# Side-chain substitutions in a nanobody modelled against a DUF5619 protein

The starting design is a nanobody (VHH) that sits against a DUF5619 domain-containing protein from Desulfobulbaceae, using all three CDRs and part of its framework. Nothing here is measured: the structures are computed, and each change in binding reflects how a structure prediction model rates that variant's interface.

Target sequence (possibly a single domain): MQDVALSIVGLDLNWDLARDLAYRLAAQDNEDPMLVSWFDVSTGKFSPSCCKCQIQDGAAWEVYGKNHGGRYRISVNDDTYVFIYT

Starting nanobody: QVKLEESGGGLVQAGGSLRLSCAASGSLSSFGFVGWFRQAPGKEREFVADINIRDDQTYYADSVKGRFTIYRDNYKNTVYLQMNSLKPEDTAVYYCNANSRNMREEYWGQGTQVTVSS

Co-folded model of the target and the binder:
Amino acid sequence: MQDVALSIVGLDLNWDLARDLAYRLAAQDNEDPMLVSWFDVSTGKFSPSCCKCQIQDGAAWEVYGKNHGGRYRISVNDDTYVFIYT
Amino acid sequence: QVKLEESGGGLVQAGGSLRLSCAASGSLSSFGFVGWFRQAPGKEREFVADINIRDDQTYYADSVKGRFTIYRDNYKNTVYLQMNSLKPEDTAVYYCNANSRNMREEYWGQGTQVTVSS
Repeated sequence: MQDVALSIVGLDLNWDLARDLAYRLAAQDNEDPMLVSWFDVSTGKFSPSCCKCQIQDGAAWEVYGKNHGGRYRISVNDDTYVFIYT
Repeated sequence: QVKLEESGGGLVQAGGSLRLSCAASGSLSSFGFVGWFRQAPGKEREFVADINIRDDQTYYADSVKGRFTIYRDNYKNTVYLQMNSLKPEDTAVYYCNANSRNMREEYWGQGTQVTVSS
């Protein structure tokens, strides 16, 4: 899974904007990238809401994304939002 | 409003088989992943299996690989979990779970009890 970092300055970042930008980066080599998992630091929310992963040494959303065909881990503003895309 | 209805649970002896069904009230194409979690008494809910609706890729917890098979029927808007070689440790309430395609929304069924006796 490839790490990609994006930094946005001068705009009020929210989940929808961050997701749209992450989508465009994932779409550069994939006609139809699928969002597999995400994390939002500002709310503490993530998807999918896995209560327990088989491996306890990582965040549930990150382990899920890696194990479900994630190709890109797209970090927006130093992990303020993270999106895992196919 | 999306609704998920599980069925097919019950009591079975170790080594037996069951097939769980998760019927969606709408088209499966509205989802990203559809699958199953389970929760045993005194334990946290854990991932069992799911299927990517777009490409039919399937994913399994290590504890069920080789014994459980997930698949779908688009005409019935239903996802199935075939559970073979059942063990007492598979005893749990099994919940159907679905995520919207944009992964913003998550839906849960009410659960179906599976009990495996020795």

Residues are numbered sequentially along each chain, without an antibody numbering scheme. All substitutions are in the nanobody, and target residues are labelled as such.

F33 in CDR1 rests against target M34, V36 and H68. From CDR2, D50 hydrogen-bonds to target Y64 and H68, while R54 pairs with target D32. CDR3 lays M103 against target L35 and V36 and reaches target D16 and S49 through R104 and E106. Framework residues F37, E44 and R45 meet the target stretch from C50 to K52. This design is the first running best.

## Round 1: R104S

R104 in CDR3 lies against target W15 and forms a salt bridge with target D16. With serine in its place, predicted affinity is about the same. S104 still touches the tryptophan, and M103 gains contact with target S37. The lost salt bridge may be worth little, as is common for ion pairs exposed to water. The starting design is kept.

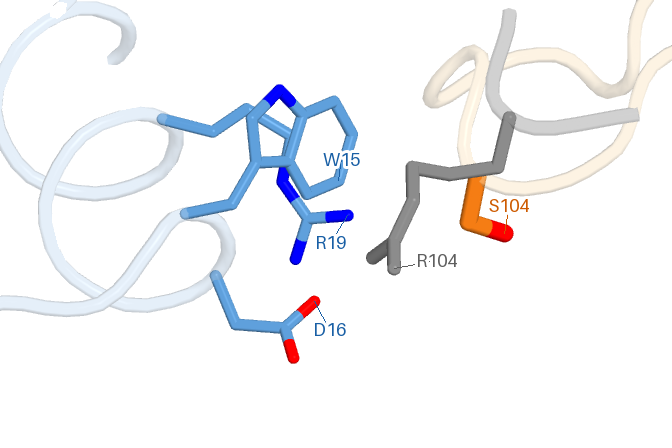
R104S beside target W15, D16 and R19, with the old side chain in gray, the new one in orange and target residues in blue. Throughout, dashed lines are the polar contacts of just the one model drawn; the text follows the consensus of the predictions, so the two can differ.

## Round 2: F33G

This substitution removes the CDR1 ring that contacts target M34, V36 and H68. It is expected to reduce affinity, and the model no longer places the nanobody with confidence. Glycine probably leaves a largely hydrophobic patch uncovered and may also loosen the loop.

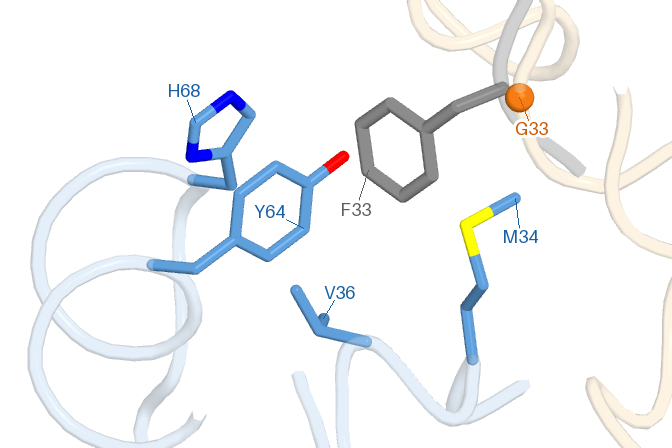
F33G with target M34, V36, Y64 and H68.

## Round 3: R104Y

Tyrosine replaces the arginine that touches target W15 and pairs with target D16. No appreciable change in affinity is expected. Y104 lies against target W15 and W38, so added aromatic contact may offset the missing charge, or the position may simply contribute little. The running best is unchanged.

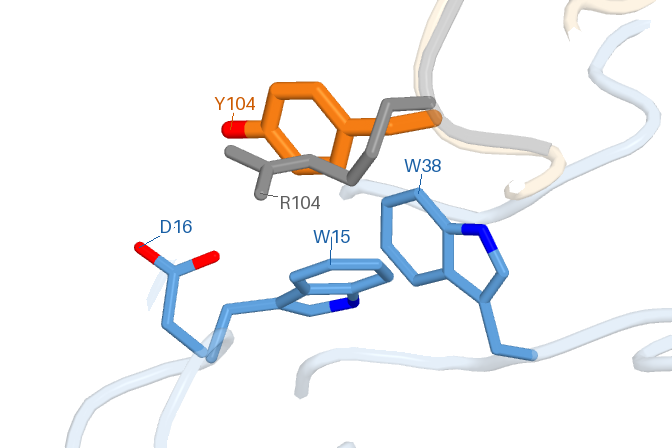
R104Y with target W15, D16 and W38.

## Round 4: R101H

R101 in CDR3 only grazes target D32. Exchanging it for histidine leaves predicted affinity essentially level. H101 finds no consistent partner, and the arginine apparently had little to lose in this design. The substitution is not retained.

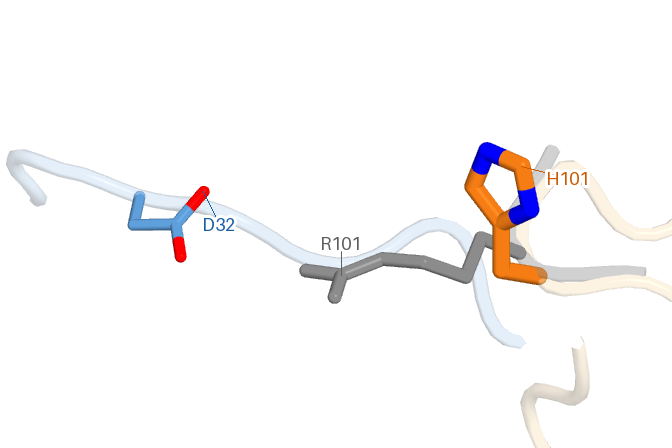
R101H near target D32.

## Round 5: E106R

E106 in CDR3 hydrogen-bonds to target S49, and arginine reverses its charge. Reduced affinity is expected. The resulting complex is too uncertain for its contacts to be read, but a long hydrogen-bond donor is plausibly a poor substitute for a carboxylate acceptor.

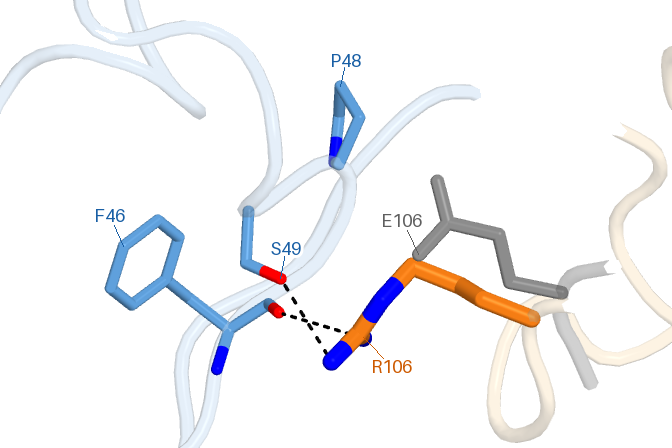
E106R with target F46, P48 and S49.

## Round 6: Y59R, R101K and R104Y

Y59 in CDR2 leans on target N67 and H68, R101 brushes target D32, and R104 engages target W15 and D16. Replacing all three is expected to reduce affinity sharply, and no reliable binding mode emerges. R104Y was neutral alone and position 101 accepted histidine, which casts suspicion on Y59R, although this combination cannot establish the cause.

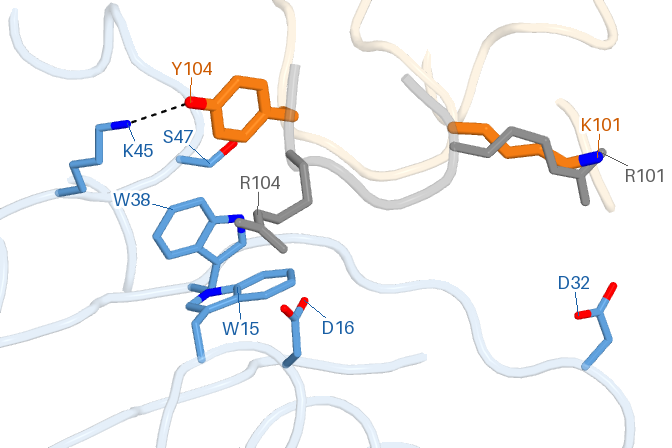
R104Y and R101K with target W15, D16, D32 and W38.

## Round 7: N52M

N52 in CDR2 sits against target M34 and here becomes methionine. Expected affinity hardly moves. M52 keeps that contact and reaches target T86, but the extra nonpolar surface brings no evident benefit. The starting design remains the running best.

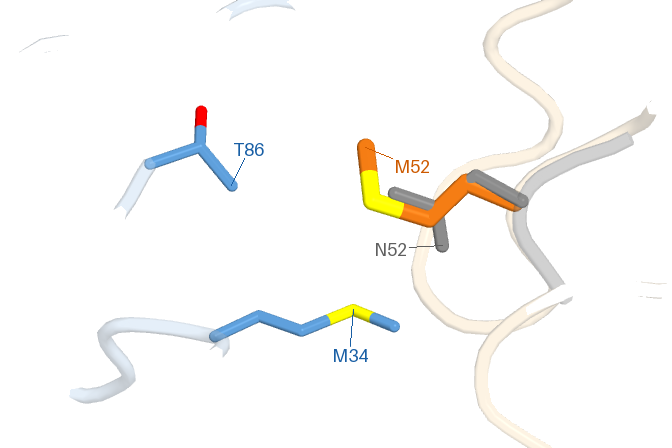
N52M with target M34 and T86.

## Round 8: D50E

D50 in CDR2 hydrogen-bonds to target Y64 and H68 and rests against the histidine. Lengthening it by a methylene group is expected to enhance affinity. E50 keeps both bonds and now lies against target Y64, while framework F37, F47 and W108 gain contact with target C53, Q54 and C50, respectively. The longer reach may let the carboxylate hold its partners while the framework settles more favorably. This variant becomes the running best.

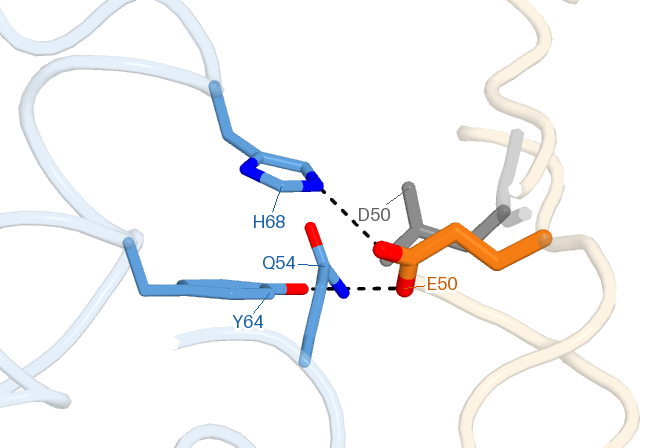
D50E with target Q54, Y64 and H68.

## Round 9: R54K

R54 in CDR2 forms a salt bridge with target D32, hydrogen-bonds to its backbone and touches target M34. Lysine is expected to enhance affinity. K54 preserves these interactions and also nestles against target D32. In CDR3, N99 gains a hydrogen bond to target S47, and M103 gains side-chain contact with target W38. The smaller charged group may fit this loop more easily. R54K is carried forward with D50E.

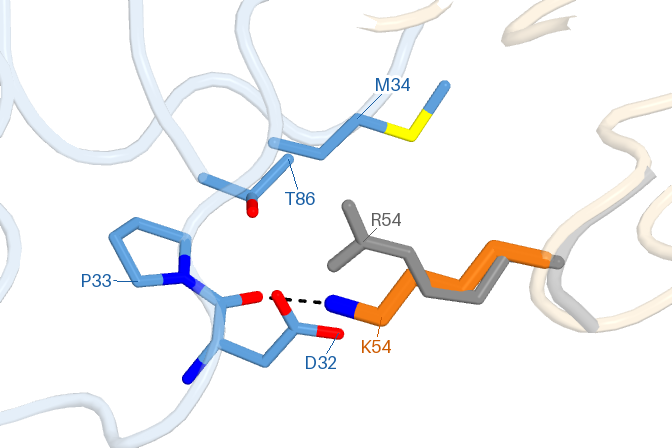
R54K with target D32, P33, M34 and T86.

## Round 10: G32Y, F33H and R104Q

In CDR1, G32 skims target M34 and F33 covers target M34, V36 and H68, while R104 in CDR3 meets target W15 and D16. A large reduction in affinity is expected from the combined substitutions, and the model cannot settle on a placement. Given the earlier tolerance at 104, the added bulk at 32 and the more polar ring at 33 are likelier causes, but neither is isolated here.

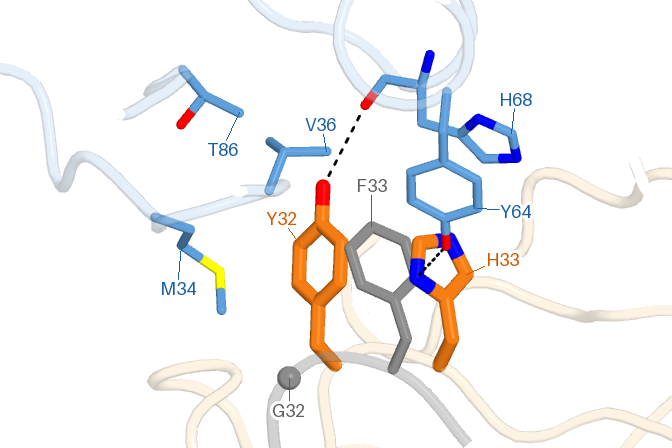
F33H and G32Y with target M34, V36, Y64, H68 and T86.

## Round 11: F33L, Y59R and R104V

These substitutions remove the F33 ring from target M34, V36 and H68, the Y59 ring from target H68, and R104 from target W15 and D16. Predicted affinity falls steeply, again without a trustworthy complex. Losing both aromatic neighbors of target H68 could explain this, though their separate effects are unknown.

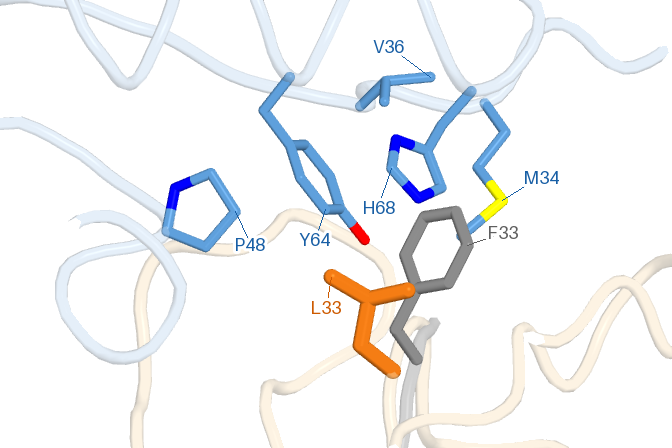
F33L with target M34, V36, P48, Y64 and H68.

## Round 12: E50D

E50, which bonds to target Y64 and H68 and lies against the tyrosine, reverts to aspartate with K54 now present. The reversion is expected to reduce affinity substantially. D50 keeps the hydrogen bonds but loses the close packing with target Y64. CDR3 also gives up contacts, including N99 with target S47 and a salt bridge that R101 had formed with target D32. Side-chain length therefore seems to affect how the wider interface sits, and E50 stays.

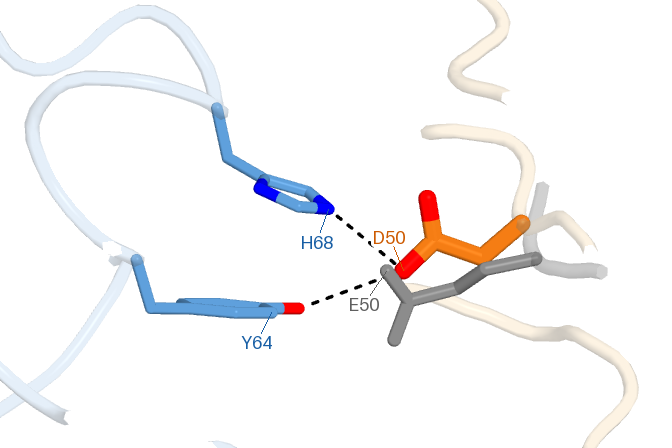
E50D with target Y64 and H68.

## Round 13: G32N, Q57N and E105R

G32 makes only glancing contact with target M34, and neither Q57 in CDR2 nor E105 in CDR3 has a regular partner. Together, the substitutions are expected to enhance affinity. N32 rests against target M34 and hydrogen-bonds to the backbone of target L35, whereas N57 and R105 make no lasting contact. M103 gains target V36 and S37 as neighbors, while N52 and K54 leave target M34. The new backbone bond is a plausible explanation, but no substitution can be credited individually. All three enter the running best.

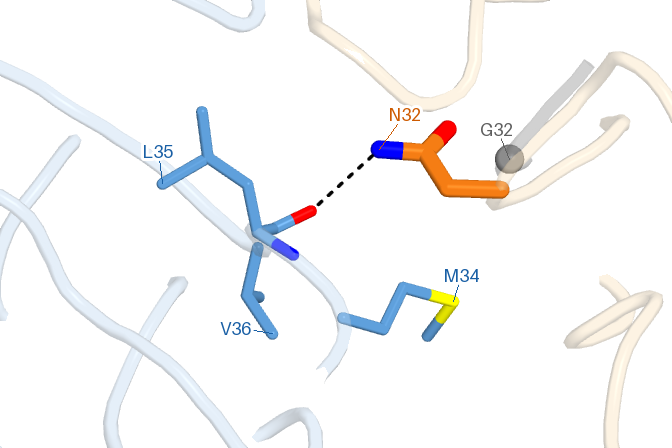
G32N with target M34, L35 and V36.

## Round 14: M103L

M103 in CDR3 now spans target L35 through W38, S47 and P48, and its backbone bonds to target W38. Leucine is expected to reduce affinity. L103 still covers target L35 through W38 and adds a backbone bond to target S47, but its side chain loses touch with target S47 and P48. Methionine, being longer and unbranched, probably fills this site better and is retained.

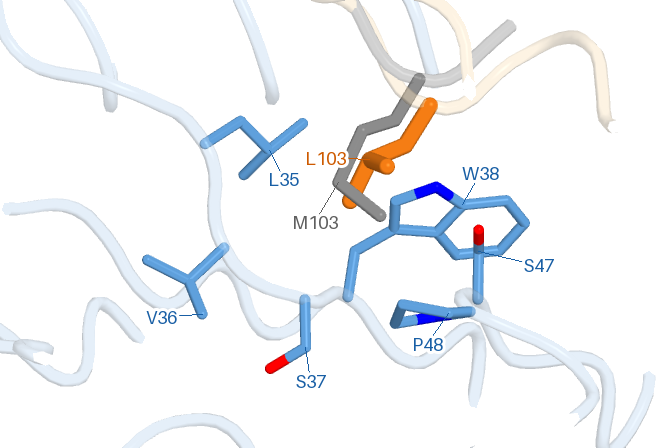
M103L with target L35, V36, S37, W38, S47 and P48.

## Round 15: R104H

Histidine takes the place of R104, which still contacts target W15 and pairs with target D16. Affinity is expected to stay much as it is. H104 touches the tryptophan and hydrogen-bonds to the aspartate, consistent with a position that accepts varied chemistry. The running best keeps arginine.

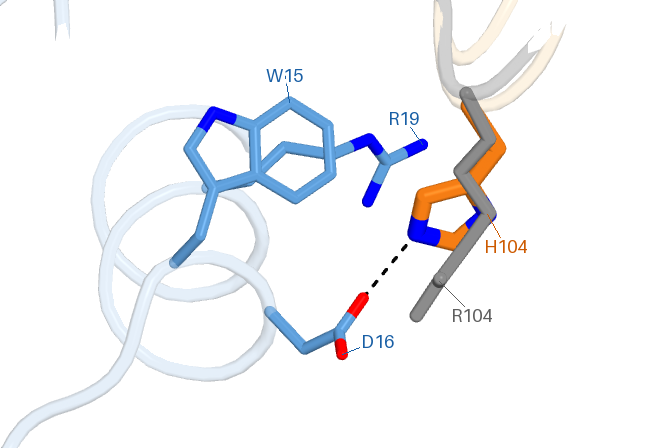
R104H with target W15, D16 and R19.

## Round 16: N32Y, E50D and R105D

N32 engages target M34 and the backbone of target L35, E50 bonds to target Y64 and H68, and R105 has no steady partner. Changing all three is expected to reduce affinity greatly. Y32 lacks the backbone bond, D50 no longer lies against target Y64, and D105 makes no stable contact. Framework F37 and F47 lose target C53 and Q54. E50D was unfavorable alone and probably contributes, but the other shares cannot be separated.

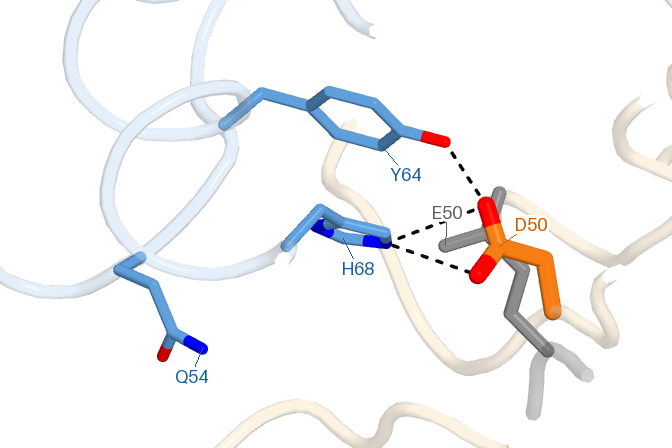
E50D with target Q54, Y64 and H68.

## Round 17: E50D

E50 alone is shortened, this time with N32, N57 and R105 present, altering the side chain that meets target Y64 and H68. Affinity is expected to decline. The hydrogen bonds survive, but packing against target Y64 is lost, as are the framework contacts with target C53 and Q54. Nanobody residues 44 to 46 instead meet target C51 and K52. This largely reverses the shift in round 8, supporting the idea that glutamate helps position the framework.

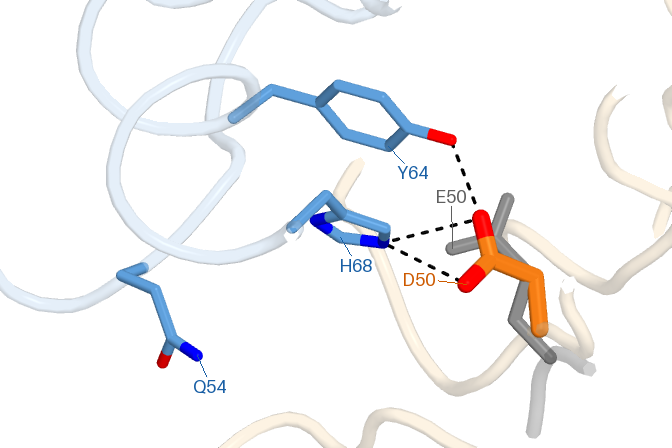
E50D shown with target Q54, Y64 and H68.

## Round 18: N32Y

Tyrosine alone replaces N32, which touches target M34 and bonds to the backbone of target L35. A marked reduction in affinity is expected. Y32 reaches target M34 and T86 but loses the hydrogen bond, and neighboring F33 comes away from target M34 and V36. The bulky ring probably displaces CDR1, which may also have contributed in rounds 10 and 16. N32 is kept.

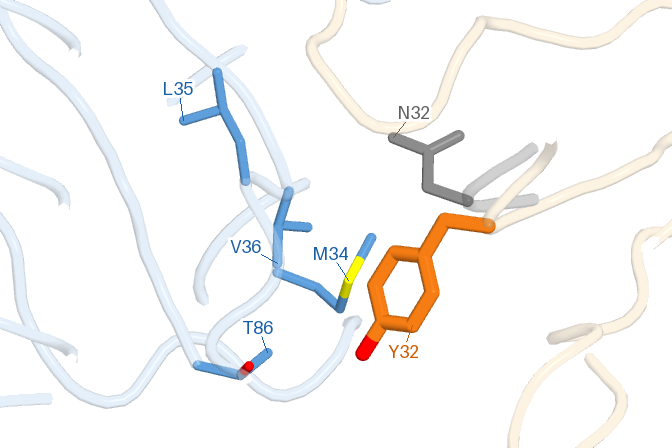
N32Y with target M34, L35, V36 and T86.

## Round 19: E106S

Serine replaces the CDR3 glutamate that hydrogen-bonds to target S49. This is expected to reduce affinity severely, and the model's placement of the nanobody becomes unreliable. Since arginine was also unfavorable, the site probably needs the negative charge and reach of glutamate, which a short hydroxyl cannot supply.

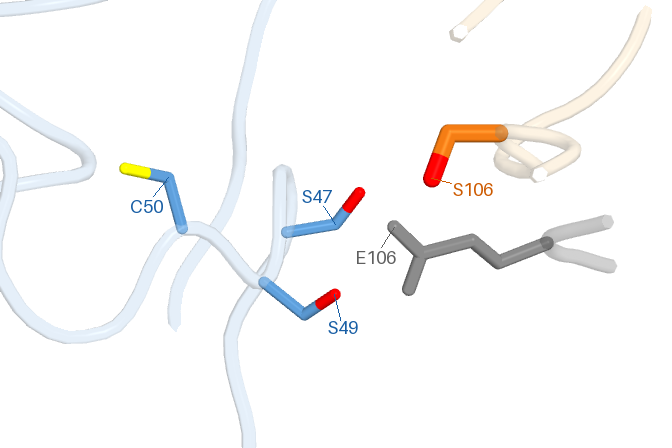
E106S with target S47, S49 and C50.

## Final design

The best design overall comes from round 13 and carries G32N, D50E, R54K, Q57N and E105R. Its interface is modelled with confidence, and its predicted affinity is far higher than that of the starting design.

Final nanobody: QVKLEESGGGLVQAGGSLRLSCAASGSLSSFNFVGWFRQAPGKEREFVAEINIKDDNTYYADSVKGRFTIYRDNYKNTVYLQMNSLKPEDTAVYYCNANSRNMRREYWGQGTQVTVSS

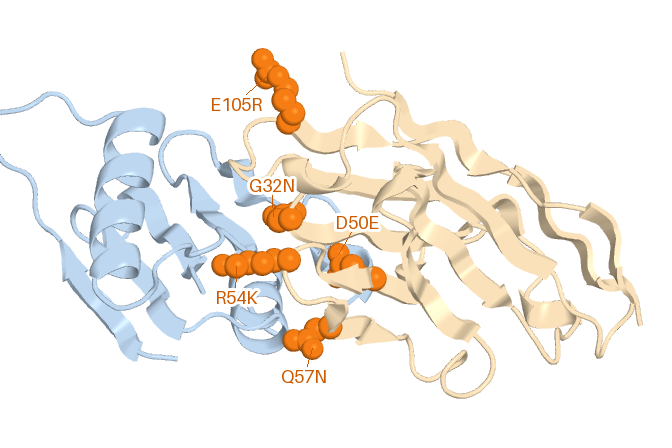
The final complex, with the target in pale blue, the nanobody in pale orange and side chains that differ from the start as orange spheres.

## What the predictions favor

The predictions favor nonpolar coverage of the target surface from M34 to W38, by phenylalanine at nanobody position 33 and flexible methionine at 103. Polar contacts appear to need the right reach: glutamate at 50 for target Y64 and H68, lysine at 54 for target D32, and glutamate at 106 for target S49. Asparagine at 32 offers a compact partner for the backbone of target L35, although its benefit was seen only alongside Q57N and E105R. Framework F37, R45, F47 and W108 complete the modelled interface around target C50, C53 and Q54.

Position 104 accepts varied side chains without gain, and the single substitutions at 52 and 101 make little difference. The predictions argue against tyrosine at 32, glycine at 33, aspartate at 50, leucine at 103, and arginine or serine at 106. Arginine at 59 and histidine or leucine at 33 also warrant caution, though they appeared only in combinations.